# Side-chain swaps in a nanobody against a bacterial TRASH domain-containing protein

Target sequence: MLKLIFLVGILYAFFKVWKFMKQIGGSVNRGLSEMENRQVDDIMIQDPVCKIYFPRREGFHLNDNGNNLYFCSKECRSRYLMDKNNV

Starting nanobody sequence: QVQLQESGGGLVQAGGSLRLSCAASGQTSSINAMGWFRQAPGKEREFVALIELRSGRRYYADSVQGRFTISRDNAETTVYLQMNSLKPEDTAVYYCAATPTSSRHIREEDLYWGQGTQVTVSS

Predicted complex (target, then binder):
């Protein structure tokens, strides 16, 4: 009888701690989820060398005779310039 | 493998609106993002919009930003493209696409493709 009450008390206390930990974790996760769920709209553009699509704000810009080009990497931009200059 | 089914294409007058849907089936747990490309006659296929299925982050081509809105229903792995203020220049075959890889660096050859749906905007 006393052992059963003690075990039930321990299990109840453990369950309350676990539930409290999940509430804290849930609040943190909800805050992070709200930040992650913010609708962030970006512009995506194509690299003219490697043909991948990427966010324009991460791009490396080049003005080629009035044409604004964006590259996914410095390497692709350099390759474009090298190909143009090696006519 | 993943199968994509588009619907909602048609004929609409300039200034009008149209809503496209794309439902994914098969190994849909491998899909990280879904979106839309379009191809007008005699032109190369171009990016339109993409949504990351977990984060909800959205990407648009500059030509459609502010007019088109992409959205998702993760319960059925379905994405929608709401096209408002349509122009004759928006006339094209619209293709649904899905990527199993990163949504921030996308190669066309890595995409799953639908069969396309015709959108025609009359003046």
């Amino acid at each position: 009888m006393l052992k059963l009450i003690f075990l039930v008390g321990i299990l109840y206390a453990f369950f309350k701690v676990w539930k409290f930990m999940k509430q804290i974790g849930g609040s943190v996760n909800r805050g992070l989820s709200e930040m992650e769920n913010r609708q962030v709209d970006d512009i995506m553009i194509q690299d003219p060398v490697c043909k991948i699509y990427f966010p324009r704000r991460e791009g490396f810009h080049l003005n080629d005779n009035g044409n604004n080009l964006y590259f996914c990497s410095k390497e692709c931009r350099s390759r474009y310039l090298m190909d143009k200059n090696n006519v | 493998q993943v199968q994509l089914q588009e619907s909602g294409g048609g004929l609409v007058q300039a200034g009008g609106s149209l809503r496209l849907s794309c439902a994914a089936s098969g190994q849909t747990s491998s899909i990280n993002a879904m979106g839309w490309f379009r191809q007008a006659p005699g032109k190369e296929r171009e990016f339109v919009a993409l949504i990351e299925l977990r984060s909800g982050r959205r990407y648009y081509a500059d030509s459609v930003q502010g007019r088109f809105t992409i959205s998702r229903d993760n319960a059925e792995t379905t994405v929608y493209l709401q096209m408002n203020s349509l122009k004759p220049e928006d006339t094209a075959v619209y293709y649904c696409a899905a990527t199993p890889t990163s949504s921030r660096h996308i190669r066309e050859e890595d995409l799953y493709w639908g069969q396309g749906t015709q959108v025609t905007v009359s003046s």

The site on the target spanned strand residues (Met44, Gln46, Ile52 to Pro55), loop residues (Asp42, Ile43, Cys72) and charged helix residues (Asp41, Arg56, Arg57, Glu58). The nanobody met it with CDR2, CDR3 and part of its framework. All structures were predicted, and the binding verdicts were computed from them rather than measured. Numbering runs sequentially along each chain, with no antibody scheme.

## CDR3 and the target strand

The first design swapped Ser103 to His, His105 to Met and Leu111 to Val in CDR3. Ser103 had grazed target Met44, His105 had rested on target Ile52, and Leu111 had no steady partner. Scoring these swaps suggested poorer binding than the start. No reliable pose emerged, so the cause stayed unclear.

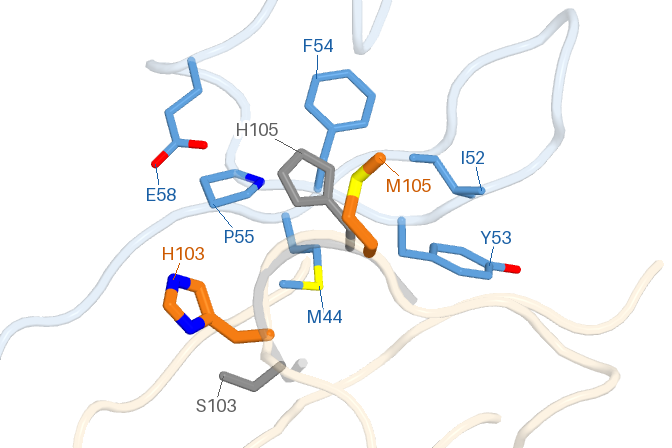
His105 to Met and Ser103 to His, laid onto the earlier pose near target Met44, Ile52 and Phe54, with old side chains gray, new ones orange and target residues blue. Each close-up shows one of several predicted models, with close polar atoms joined by dashes; only those that persist from model to model count as bonds in the text.

Next, Glu108, which lay against target Tyr53, was swapped to Gln. In the model, this appeared to leave binding about the same, and the start remained the best design so far. Gln108 kept the packing and added a hydrogen bond to Tyr53. The two side chains are similar in size, so the charge seemed dispensable.

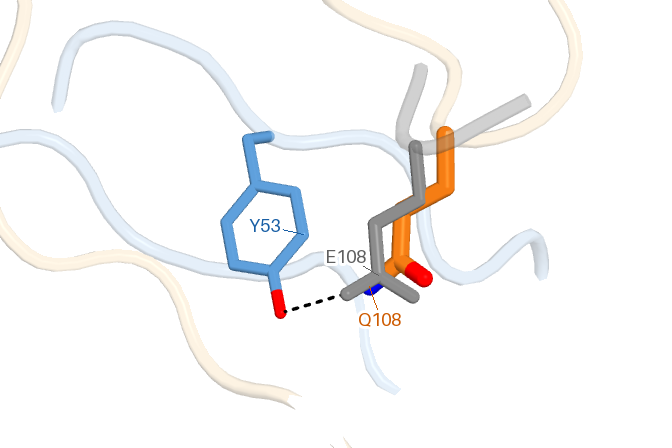
Glu108 to Gln beside target Tyr53.

## CDR2, CDR3 and the stretch around target Met44

One design combined Arg58 to Leu and Tyr59 to Trp in CDR2 with Ile106 to Gln in CDR3. Arg58 had a salt bridge to target Asp41 and a backbone hydrogen bond to Asp42, while Tyr59 covered target Asp42, Met44 and Pro55. Ile106 leaned on target Met44 and paired its backbone with Tyr53. The combination likely disfavored complex formation strongly. The pose was uncertain, but removing both a charge pair and a hydrophobic contact could have been responsible.

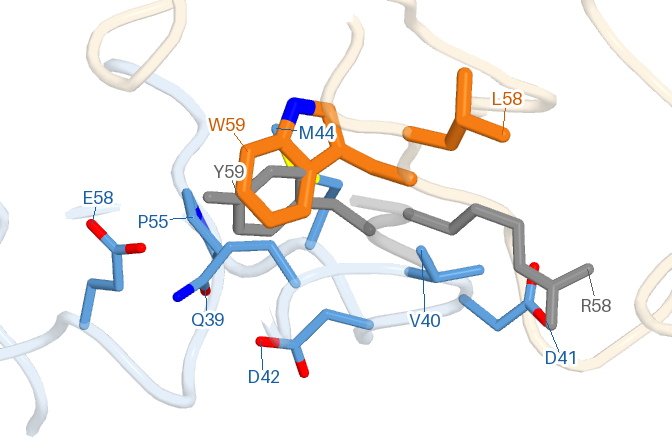
Tyr59 to Trp and Arg58 to Leu near target Asp41, Asp42, Met44 and Pro55.

The same three contact residues were then swapped Arg58 to Ser, Tyr59 to Asn and Ile106 to Asn. Scoring suggested far poorer binding than the start, again without a dependable pose. Small polar side chains would probably cover the greasy Met44 and Pro55 surface badly.

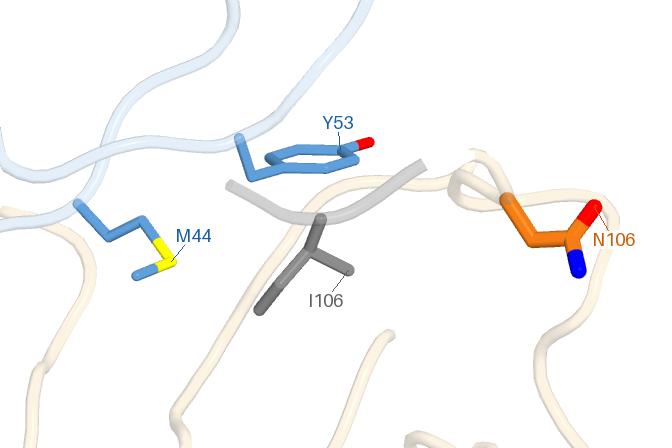
Ile106 to Asn, laid onto the earlier pose beside target Met44 and Tyr53.

Another design swapped Arg58 to Trp, Ser103 to Glu and Ile106 to Leu, changing the partner of target Asp41 and two neighbors of target Met44. As modeled, it appeared to impair binding. Trp58 lay against target Glu36 and Gln39 instead, and framework Tyr60 also left Asp41. Glu103 only brushed Met44, while Leu106 kept its backbone bond but moved its packing to Tyr53. New contacts from binder Leu50 to Met44 and His105 to Phe54 apparently did not compensate.

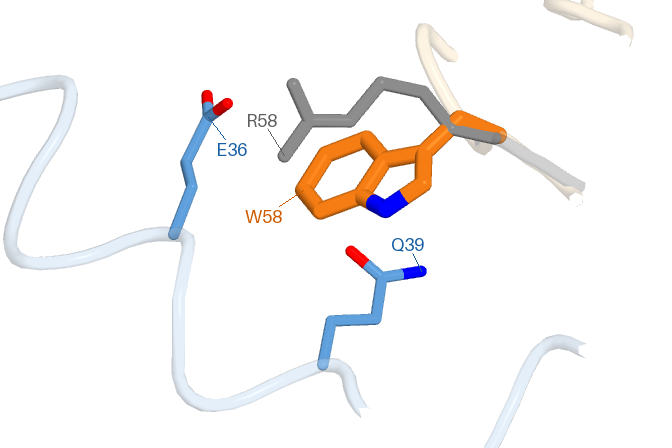
Arg58 to Trp near target Glu36 and Gln39, with the old binder laid onto the new pose.

Gly56 to Arg in CDR2 came with Ser103 to Leu and Arg107 to Trp. Gly56 had no regular contact, Ser103 skimmed target Met44, and Arg107 lay on target Ile52. These swaps likely disfavored complex formation. All three added bulk, but with no trustworthy pose, crowding was only a guess.

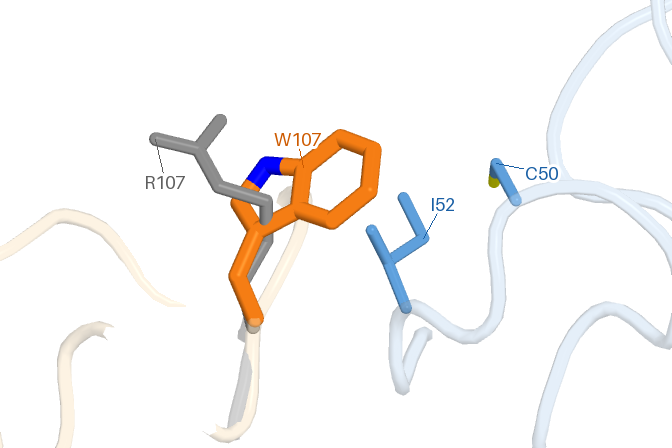
Arg107 to Trp, laid onto the earlier pose near target Cys50 and Ile52.

The residues facing target Asp41, Met44 and Pro55 changed again with Arg58 to Gln, Tyr59 to Asn and Ile106 to Ala. Scoring pointed to much poorer binding, and the start stayed in place. The complex could not be placed with confidence. Losing the ring at 59 and most of the side chain at 106 plausibly left Met44 uncovered.

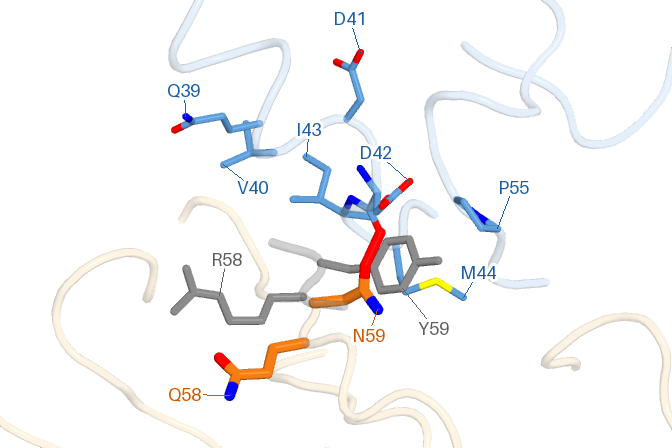
Tyr59 to Asn and Arg58 to Gln near target Asp41, Asp42, Met44 and Pro55.

The following design joined Leu50 to Trp in CDR2 with Tyr59 to Trp and Glu108 to Gln. Leu50 had hardly reached target Met44, Tyr59 covered target Asp42, Met44 and Pro55, and Glu108 met target Tyr53. The modeled swaps appeared to enhance binding, and all three were carried forward in a new best design so far.

Trp50 now pressed on Met44, while Trp59 and Gln108 kept the old partners. Binder Ile106 gained contact with Tyr53, although Arg104 lost its salt bridge to target Glu58. Since Gln108 alone had been neutral, broader aromatic cover of Met44 was a reasonable explanation, though neither Trp was tested separately.

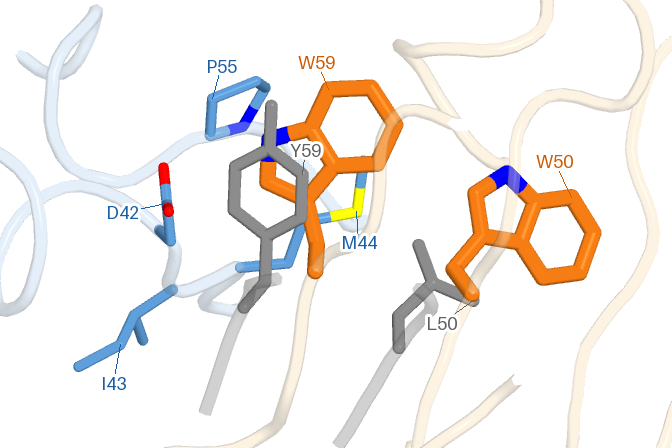
Tyr59 to Trp and Leu50 to Trp near target Asp42, Ile43, Met44 and Pro55.

## The rim of the interface

On that background came Ala33 to Ser in CDR1, Glu52 to Tyr in CDR2 and Ser102 to Pro in CDR3. None of the old residues touched the target consistently. The trio likely favored complex formation and was kept in the new best design so far.

Tyr52 just reached target Met44, and the other two still made no steady contact. Framework Phe47 gained a backbone hydrogen bond to target Tyr53 and Arg104 regained Glu58, while Ile106 lost its packing on Tyr53. The benefit may have been indirect, perhaps through proline stiffening CDR3, but the contacts did not settle it.

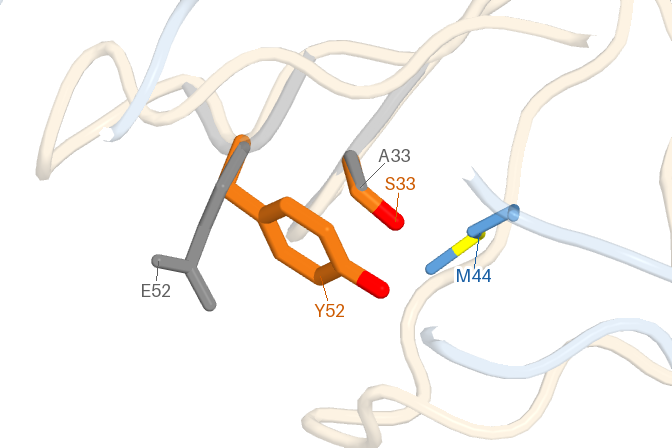
Glu52 to Tyr and Ala33 to Ser with target Met44, the old binder laid onto the new pose.

Binder Tyr52, with its faint touch on target Met44, was then swapped to Phe. Scoring suggested essentially unchanged binding, so Tyr stayed. Phe52 had no steady contact and the Phe47 hydrogen bond disappeared, implying that neither that bond nor the hydroxyl mattered much.

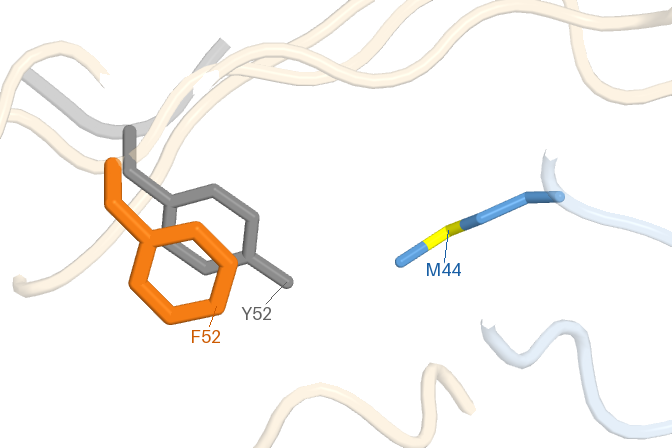
Tyr52 to Phe near target Met44.

## Around target Pro55 and the charged helix

The next swaps were Trp59 to Phe, Arg104 to Gln and Gln108 to Phe. Trp59 spanned target Asp42, Met44 and Pro55, Arg104 lay on Pro55 and paired with Glu58, and Gln108 met Tyr53. The modeled design appeared to impair binding relative to the best design so far.

Phe59 kept the same partners, but Gln104 only skimmed the target, Phe108 left Tyr53, and Phe47 lost its hydrogen bond. Binder Arg58 and Tyr60 recovered contacts with target Asp41, which probably failed to offset the looser CDR3.

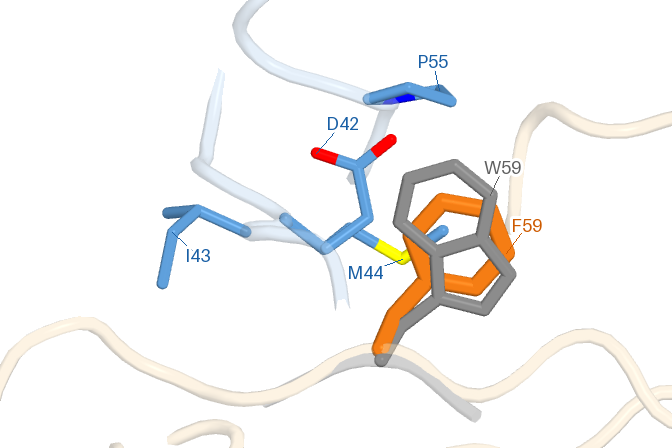
Trp59 to Phe beside target Asp42, Ile43, Met44 and Pro55.

Binder Arg57 in CDR2, which formed a salt bridge with target Asp42, was swapped to Glu. This single swap likely favored complex formation and gave a new best design so far. Glu57 gave up the bridge and only lightly touched the target's own Arg57. A negative charge may have suited that positive neighbor better, particularly as binder Arg104 also sat close to it.

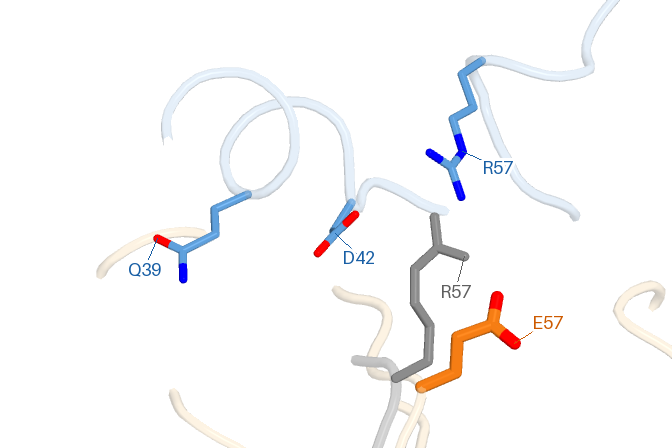
Binder Arg57 to Glu near target Gln39, Asp42 and Arg57.

With Glu57 in place, a design swapped Arg58 to Asn, Ile106 to Val and Arg107 to Tyr. By then Arg58 only grazed target Asp42, while Ile106 still held target Met44 and Tyr53, and Arg107 rested on Ile52. Scoring suggested far poorer binding. Yet all three replacements kept those partners, and binder Trp50 and Gln108 gained contacts with target Met44 and Lys51, respectively. The contacts did not explain the drop.

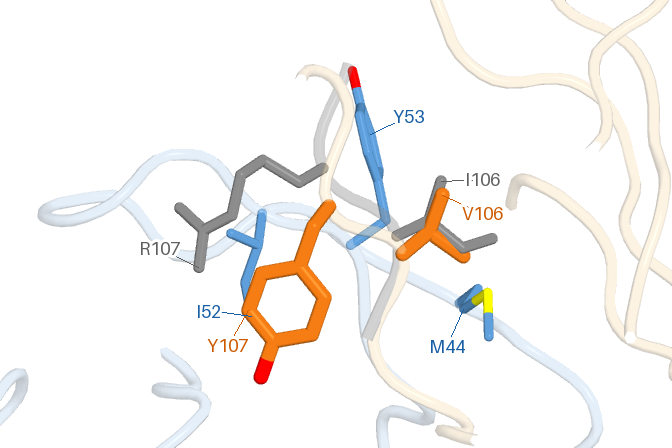
Ile106 to Val and Arg107 to Tyr beside target Met44, Ile52 and Tyr53.

Another design reverted Trp50 to Leu and Trp59 to Tyr and swapped Arg104 to Gly. Trp50 had no steady contact at this stage, Trp59 covered target Asp42, Met44 and Pro55, and Arg104 held Pro55 and Glu58. In the model, this appeared to impair binding severely.

Leu50 met Met44, Tyr59 kept its partners and the contacts with target Asp41 returned. However, Gly104 barely reached the target and Gln108 came off Tyr53. Glycine offers neither packing nor charge and may have loosened the loop, though the reversions could also have contributed.

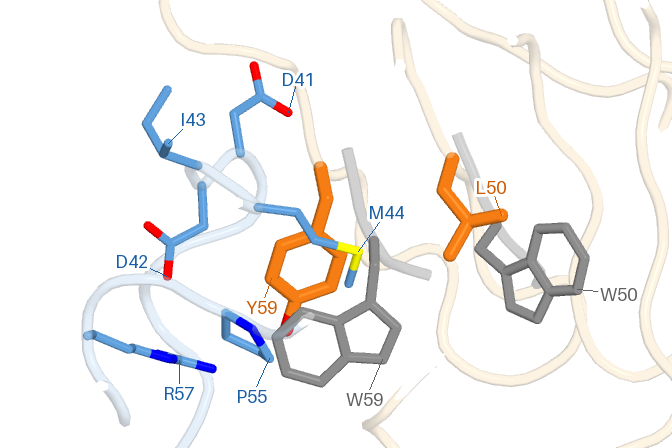
Trp59 to Tyr and Trp50 to Leu near target Asp42, Met44 and Pro55.

Tyr52 to Ile was combined with Trp59 to Phe and Arg104 to Tyr. Tyr52 had brushed target Met44, Trp59 lay across Asp42, Met44 and Pro55, and Arg104 engaged Pro55 and Glu58. The set likely disfavored complex formation. Ile52 of the binder made no steady contact, Phe59 kept its partners, and Tyr104 retained only Pro55. The missing salt bridge or the smaller ring at 59 may have been the cost.

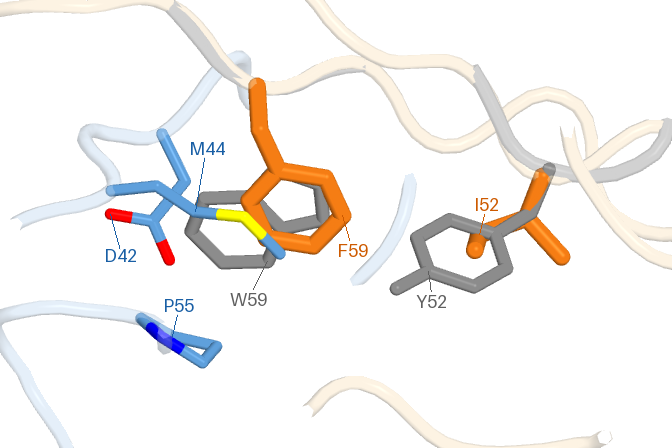
Trp59 to Phe and Tyr52 to Ile near target Asp42, Met44 and Pro55, with the old binder laid onto the new pose.

Trp59 to His, Arg104 to Tyr and Ile106 to Arg changed three residues that together covered target Met44 and Pro55 and reached Glu58. Scoring suggested much poorer binding, and no credible pose was found. A smaller polar ring and a charged side chain were probably poor neighbors for Met44.

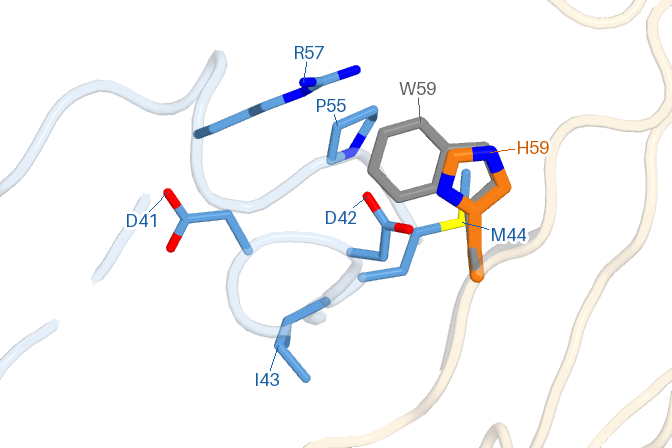
Trp59 to His, laid onto the earlier pose near target Asp42, Met44 and Pro55.

## What the target asks of a binder

The best design overall carried Ala33 to Ser, Leu50 to Trp, Glu52 to Tyr, Arg57 to Glu, Tyr59 to Trp, Ser102 to Pro and Glu108 to Gln. It was predicted to bind far better than the start, with a moderately confident interface.

Its sequence: QVQLQESGGGLVQAGGSLRLSCAASGQTSSINSMGWFRQAPGKEREFVAWIYLRSGERWYADSVQGRFTISRDNAETTVYLQMNSLKPEDTAVYYCAATPTPSRHIRQEDLYWGQGTQVTVSS

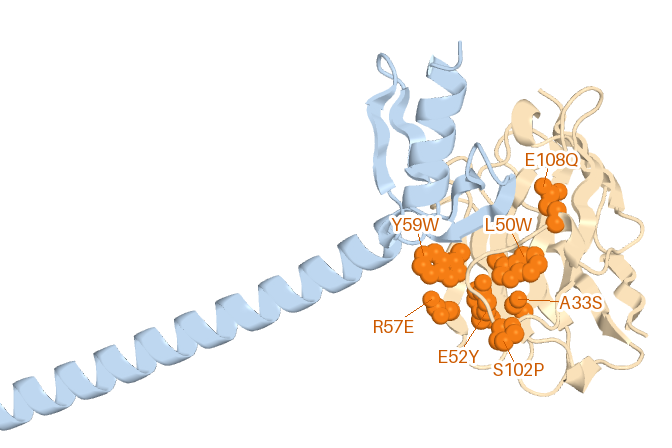
The whole final complex, with the target pale blue, the binder pale orange and side chains that differ from the start as orange spheres.

The predictions favored hydrophobic cover over target Met44, Tyr53 and Pro55, supplied by binder Phe37, Phe47, Trp59 and Ile106. Backbone hydrogen bonds from Tyr60 to target Asp42 and Met44, and from Ile106 to Tyr53, framed that patch. Binder His105 and Arg107 covered target Ile52, and Asp62 and Gln65 met Ile43.

They also favored Arg at binder position 104, long enough to cross target Pro55 and reach Glu58, and Glu over Arg at 57, near the target's Arg57. Glu or Gln served at 108, and Tyr or Phe at 52.

The swaps to avoid, going by these models, were small or polar residues at 59 and replacements for Arg58, Arg104 or Ile106. Those always came in groups, so individual blame remained uncertain.